# Shaping a minibinder for 4-hydroxybenzoyl-CoA thioesterase

An exposed strand edge offers backbone groups that need hydrogen-bond partners, while the hydrophobic side chains beside it need shelter from water. A binder must meet both demands at this site on 4-hydroxybenzoyl-CoA thioesterase from Burkholderiales. All structures and outcomes here are computed predictions, not experimental measurements.

Target sequence: MTHSEIAANTRQRFERPLRIRFGHCDPAGIVFFPQYFIMLNGLVEDWVTEGLGVSYAELLGPRRIGLPTVSLSSDFKSVSRMGDDVTLGLELAHLGTRSLTVAMDCRGADGELRMSAQQVIVCTSLDSHRAITMPPDLRSALEAFAQPVTGQ

Starting 72-residue minibinder: GLVVEASLEKEGDGYHFEATVRDEDDENDDDNLPNVQIDIFAATIDGQRYLVVIATLYTDEGIEIRLFYFAQ

Modelled complex:
């Protein structure tokens, strides 16, 4: 059974702190906005490995399963500056048989939204480059993450 | 074939960005997913900053690369 849209107020959330560094910024000390996509790539990898308990390196390496992006939309709302302590967050918005949608954001220490993104990821064979049904361990972890958060 | 769409638009004091790959004849959904990978990164070329989108398309004829640049 596939889960369709997951209501925003019920989603589980995976978070990682990050300090904005010199290398993320333009000469004025403001994050150059495409750098957020590199930060979010790291968040997805951490989420799969640490949040879902499925090694990202093993998926792509010996298991030959990729999680490429086929669609992305994002909004950049306010600047982050060198030295800021921000929080990267990820929630599951939709779970299909062979695809999933994650909603991600970056927030400042006071909770101010710096940017948000929605990304469609496809479970893909790295041998055929075709979409595949998610393997059972990944599927089970995603279904557990898709469960509503009680009282939120 | 496959269609690659990418756009970057100013919205107020910020930006909205979209990138997607779809089959020309179909919409993307769980039953019709393209054989594609989108990678997005920052580049600085001759002092100018860009958002760069690389779409890798896996077709019966081989691998095709589509490239998009958006200046800040």
């Amino acid at each position: 059974m596939t889960h369709s849209e997951i209501a925003a107020n019920t989603r589980q959330r995976f978070e990682r702190p990050l300090r904005i560094r010199f290398g993320h910024c333009d000469p004025a000390g403001i994050v150059f906005f495409p750098q957020y996509f590199i930060m979010l790539n790291g968040l997805v990898e951490d989420w799969v490995t640490e949040g879902l308990g499925v090694s990202y390196a093993e998926l792509l390496g010996p298991r030959r399963i990729g999680l490429p992006t086929v669609s992305l939309s994002s909004d950049f709302k306010s600047v982050s500056r060198m030295g800021d302590d921000v929080t990267l967050g990820l929630e599951l918005a939709h779970l299909g048989t062979r695809s999933l949608t994650v909603a991600m954001d970056c927030r400042g220490a006071d909770g101010e939204l710096r940017m948000s993104a929605q990304q469609v990821i496809v479970c893909t064979s790295l041998d055929s480059h075709r979409a595949i049904t998610m393997p059972p361990d990944l599927r089970s972890a995603l279904e557990a993450f898709a469960q509503p958060v009680t009282g939120q | 074939g496959l269609v690659v769409e990418a756009s970057l638009e100013k919205e107020g004091d910020g930006y909205h960005f979209e990138a997607t790959v779809r089959d020309e004849d179909d919409e993307n959904d769980d039953d019709n997913l393209p054989n594609v990978q989108i990678d997005i990164f920052a580049a600085t070329i001759d002092g100018q900053r860009y958002l760069v989108v690389i779409a890798t398309l896996y077709t019966d004829e081989g691998i095709e690369i589509r490239l998009f640049y958006f200046a800040q």

Each design makes one edit to the current lead, initially the starting sequence, and is ranked against it. Edited residues always belong to the binder, and an edit carries forward only where stated.

## Thr20→Ser

Q: Binder Thr20 rests against target Ser71, hydrogen-bonding to it and to the target's Val70 backbone. True or false: Thr20→Ser changes predicted binding very little.

A: False; predicted binding deteriorates sharply. No reliable bound arrangement emerges. Serine keeps the hydroxyl, so threonine's methyl group probably matters for packing or strand shape.

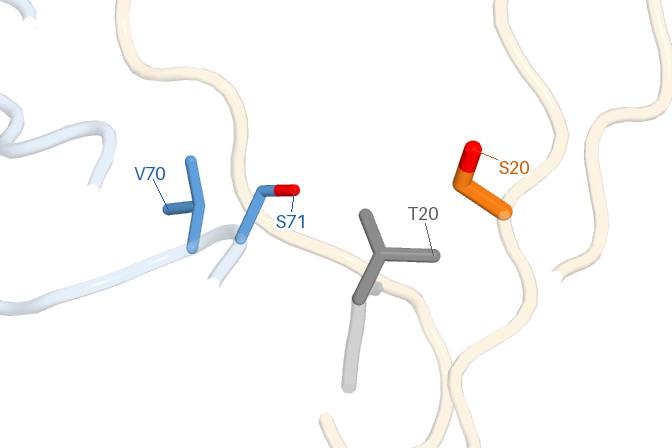
Thr20→Ser overlaid on the earlier pose, with the old side chain gray, the new one orange, and target Val70 and Ser71 blue. Only one of the repeated predictions is pictured each time, with dashes for its possible hydrogen bonds; the description keeps to bonds found in a majority of the models.

## Ile38→Val

Q: Binder Ile38 pairs backbones with target Thr69 and touches both it and neighboring Val70. Is the predicted effect of Ile38→Val on affinity enhancing, neutral, or detrimental?

A: Detrimental. Valine keeps those contacts, but binder Pro34 leaves target Val70 and binder Asp30 loses some hydrogen bonds, although others form nearby. The smaller side chain may unsettle the adjacent binder loop.

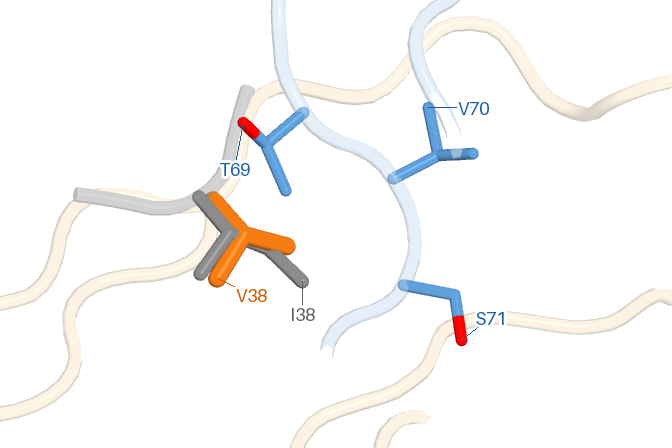
Ile38→Val beside target Thr69, Val70 and Ser71.

## Gln37→Arg

Q: Binder Gln37 lies against target Pro68. Does Gln37→Arg improve predicted recognition of the target?

A: No; predicted recognition is essentially unaffected. Arginine keeps the same contact, and its charge apparently finds no partner.

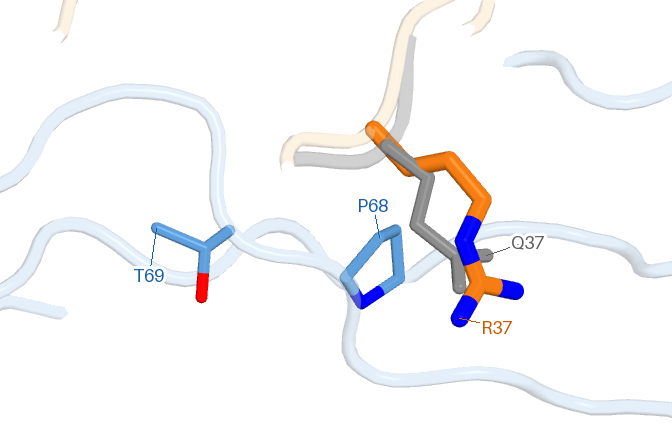
Gln37→Arg beside target Pro68 and Thr69.

## Ala43→Gly

Q: Binder Ala43, in the third strand, makes no lasting target contact. True or false: Ala43→Gly leaves predicted binding much the same.

A: False; predicted binding deteriorates. Glycine only grazes target Phe32, so contacts do not explain the loss. Its flexibility may destabilize the strand.

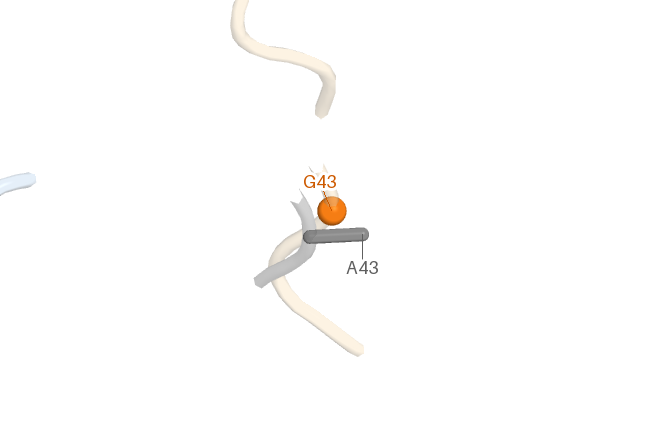
Ala43→Gly, with no target residue near enough to draw.

## Phe17→Val

Q: Binder Phe17 contacts target Phe37 and Leu72 and pairs backbones with target Ser74. Classify the modelled effect of Phe17→Val on affinity: enhancing, neutral, or detrimental?

A: Neutral. Valine preserves the pairing and touches target Phe37 and Phe76. Binder Leu51 now also reaches target Phe37, and binder Glu18 hydrogen-bonds to target Ser73, plausibly offsetting the missing ring.

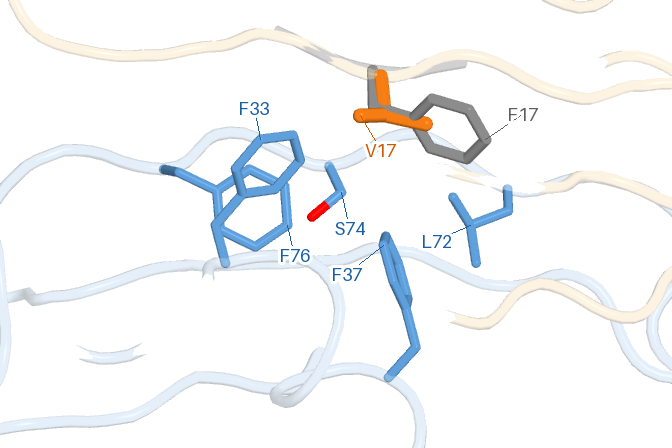
Phe17→Val among target Phe33, Phe37, Leu72, Ser74 and Phe76.

## Glu18→Arg

Q: Binder Glu18, in the second strand, leans on target Ser73. Does Glu18→Arg confer better predicted recognition?

A: No, predicted recognition worsens greatly. The binder cannot be placed with confidence, leaving the cause uncertain. Reversed charge or extra length may disturb the paired strands.

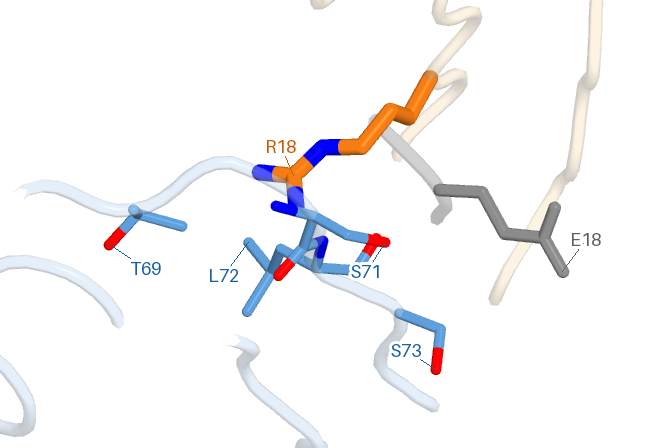
Edit Glu18→Arg overlaid on the earlier pose, near target Thr69, Ser71, Leu72 and Ser73.

## Asp30→Glu

Q: Binder Asp30 nestles against target Gly96 and Thr97 and hydrogen-bonds with target Thr97, Arg98 and Ser99. True or false: Asp30→Glu changes computed binding very little.

A: True. Glutamate merely brushes target His94, Gly96, Thr97 and Ser99. The lost hydrogen bonds may offer little net benefit, perhaps because water can replace them.

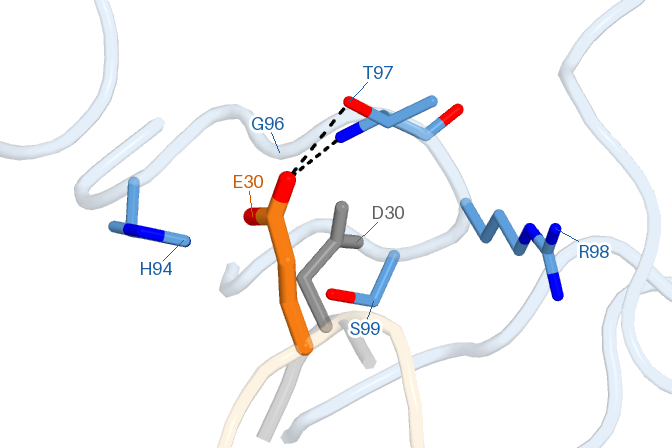
Asp30→Glu near target His94, Gly96, Thr97, Arg98 and Ser99.

## Phe17→Tyr

Q: The ring of binder Phe17 sits against target Phe37 and Leu72. Is Phe17→Tyr expected to be enhancing, neutral, or detrimental for affinity?

A: Strongly detrimental, with no dependable complex predicted. Since phenylalanine and valine both fit, the likely problem is a hydroxyl pushed into hydrophobic surroundings without room or a partner.

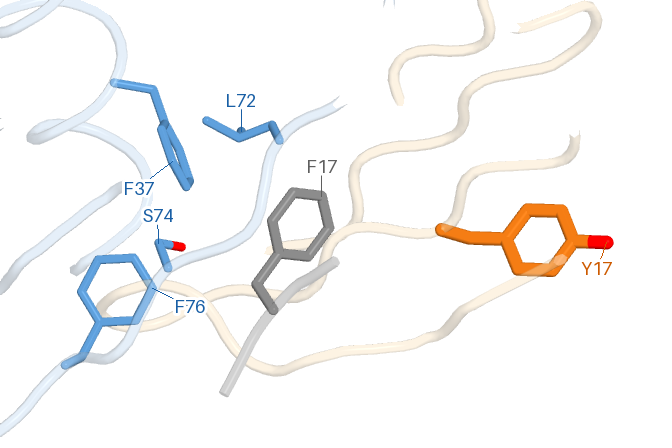
Phe17→Tyr overlaid on the earlier pose, with target Phe37, Leu72, Ser74 and Phe76.

## Tyr58→Thr

Q: Binder Tyr58, in the fourth strand, meets target His129. Does Tyr58→Thr improve modelled recognition?

A: No, modelled recognition becomes far worse, and the binder's placement is uncertain. Threonine is probably too short to reach the histidine, and the lost ring may also support the binder's fold.

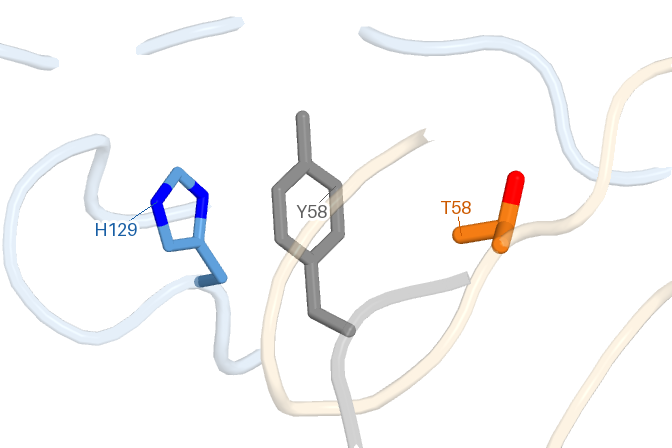
Tyr58→Thr overlaid on the earlier pose, beside target His129.

## Phe17→Pro

Q: Besides its ring contacts, binder Phe17 hydrogen-bonds through its backbone to target Ser74. True or false: Phe17→Pro hardly alters predicted binding.

A: False; predicted binding deteriorates severely, and no convincing arrangement remains. Proline lacks an amide hydrogen and constrains the backbone, so it likely breaks the strand pairing that valine preserves.

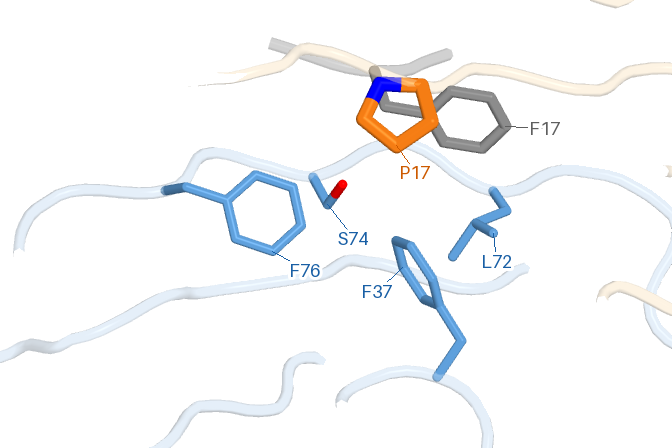
Phe17→Pro with target Phe37, Leu72, Ser74 and Phe76.

## Arg49→Glu

Q: Binder Arg49 touches target Asp26 and Phe32. Classify the predicted effect of Arg49→Glu on affinity: enhancing, neutral, or detrimental?

A: Neutral. Glutamate stays against target Phe32 but loses target Asp26, suggesting that positive charge contributes little here.

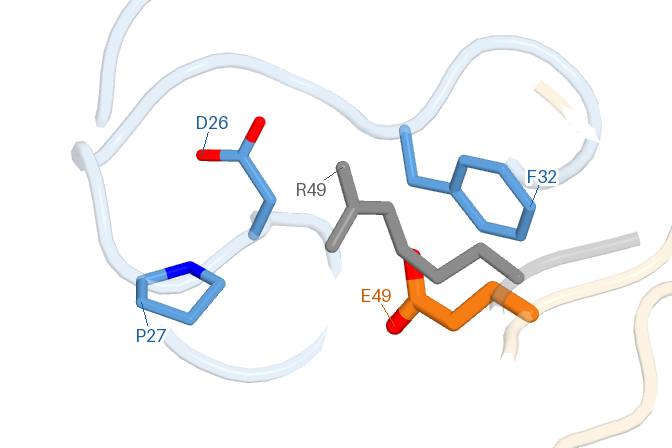
Arg49→Glu near target Asp26, Pro27 and Phe32.

## Leu51→Glu

Q: Binder Leu51 covers Phe33 and Pro34 on a target helix. Does Leu51→Glu improve predicted recognition?

A: No, predicted recognition worsens. Glutamate touches the same residues, while binder Asp30 loses a hydrogen bond to target Ser99. Holding a charge against a nonpolar patch is the probable cost.

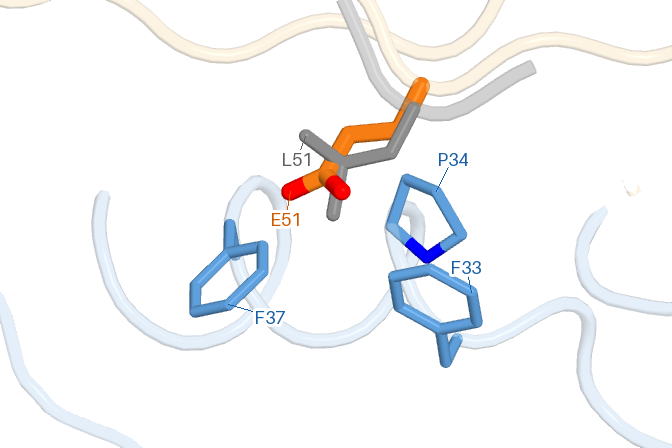
Leu51→Glu beside target Phe33, Pro34 and Phe37.

## Gln37→Asn

Q: Binder Gln37, in the third strand, contacts only target Pro68. True or false: Gln37→Asn makes little difference to predicted binding.

A: False; predicted binding improves, and this design becomes the current lead. Asparagine keeps that contact and adds a hydrogen bond to the target's Thr69 backbone. Its shorter reach seems to position a polar group as neither glutamine nor arginine does.

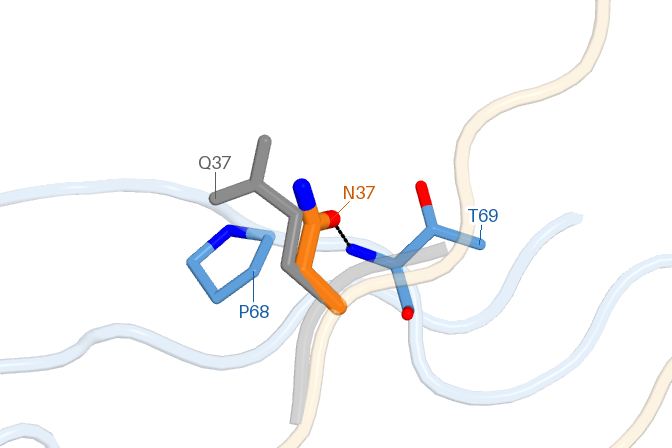
Gln37→Asn beside target Pro68 and Thr69.

## Leu51→Arg

Q: In the current lead, which carries Asn37, binder Leu51 still covers target Phe33 and Pro34. Is the computed effect of Leu51→Arg on affinity enhancing, neutral, or detrimental?

A: Severely detrimental, with no trustworthy bound structure. Both charges fare worse than leucine, which suggests that this patch needs a nonpolar partner. Arginine's bulk may add to the penalty.

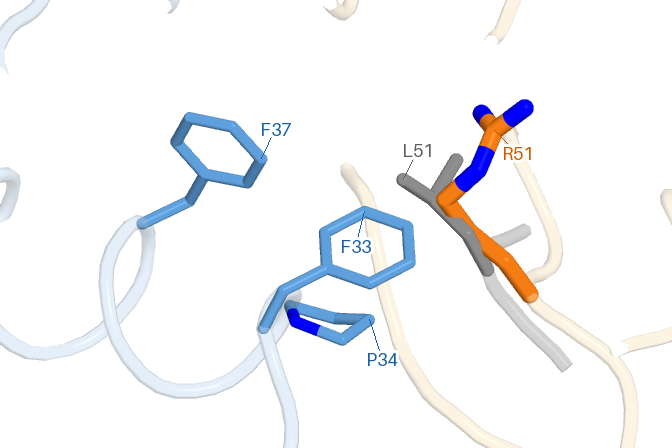
Leu51→Arg with target Phe33, Pro34 and Phe37.

## Val36→Ala

Q: Binder Val36 begins the third strand and presses on target Val70. Does Val36→Ala improve predicted recognition?

A: Yes, predicted recognition improves greatly, and Ala36 joins Asn37 in the current lead. Alanine only skims target Pro68, Thr69 and Val70, while binder Ile38 loses its packing against target Thr69 but keeps their backbone bond. These contacts do not explain the gain, though less bulk may let the strands settle together.

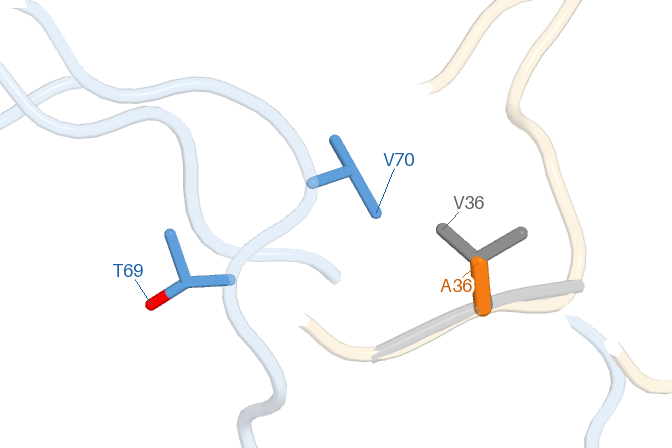
Val36→Ala beside target Thr69 and Val70.

## Ile40→Val

Q: Binder Ile40 rests on target Phe37 and Leu72. True or false: compared with the current lead, Ile40→Val changes predicted binding very little.

A: True, so the current lead keeps isoleucine. Valine reaches the same residues and apparently supplies enough hydrophobic surface.

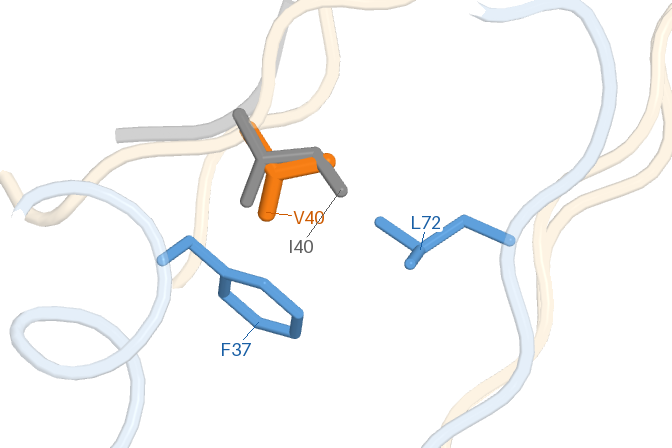
Ile40→Val beside target Phe37 and Leu72.

## What this target wants from a binder

The best design overall carries Val36→Ala and Gln37→Asn. It ranks far above the start, and its interface is predicted with confidence.

Final sequence: GLVVEASLEKEGDGYHFEATVRDEDDENDDDNLPNANIDIFAATIDGQRYLVVIATLYTDEGIEIRLFYFAQ

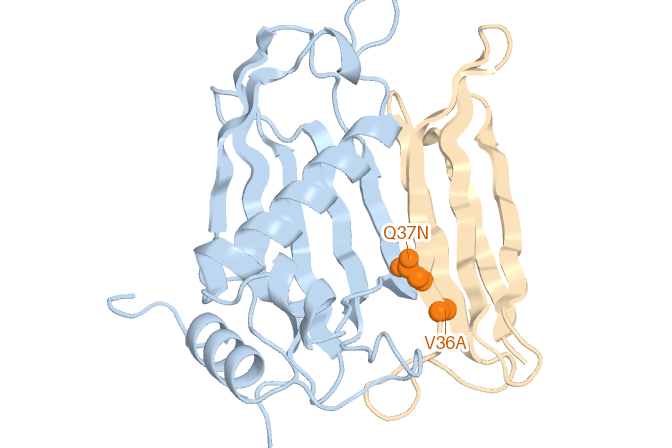
The final complex, with the target pale blue, the binder pale orange and the side chains that differ from the start as orange spheres.

The predictions favor backbone pairing along the target's Thr69 to Phe76 strand, supplied by binder Tyr15, Phe17, Ala19, Val21 and Ile38. Around that framework, they favor a small alanine at binder position 36, a short amide at 37, and nonpolar side chains at 17, 40 and 51 facing the target's hydrophobic patch. Binder Glu18, Thr20, Ile38, Ala43 and Tyr58 are worth keeping, although each is compared with only one alternative.

On the binder, valine at 17 or 40 and glutamate at 30 or 49 appear tolerated individually. The predictions argue against tyrosine or proline at 17, arginine at 18, glycine at 43, either charge at 51, and the smaller side chains tried at 20, 38 and 58.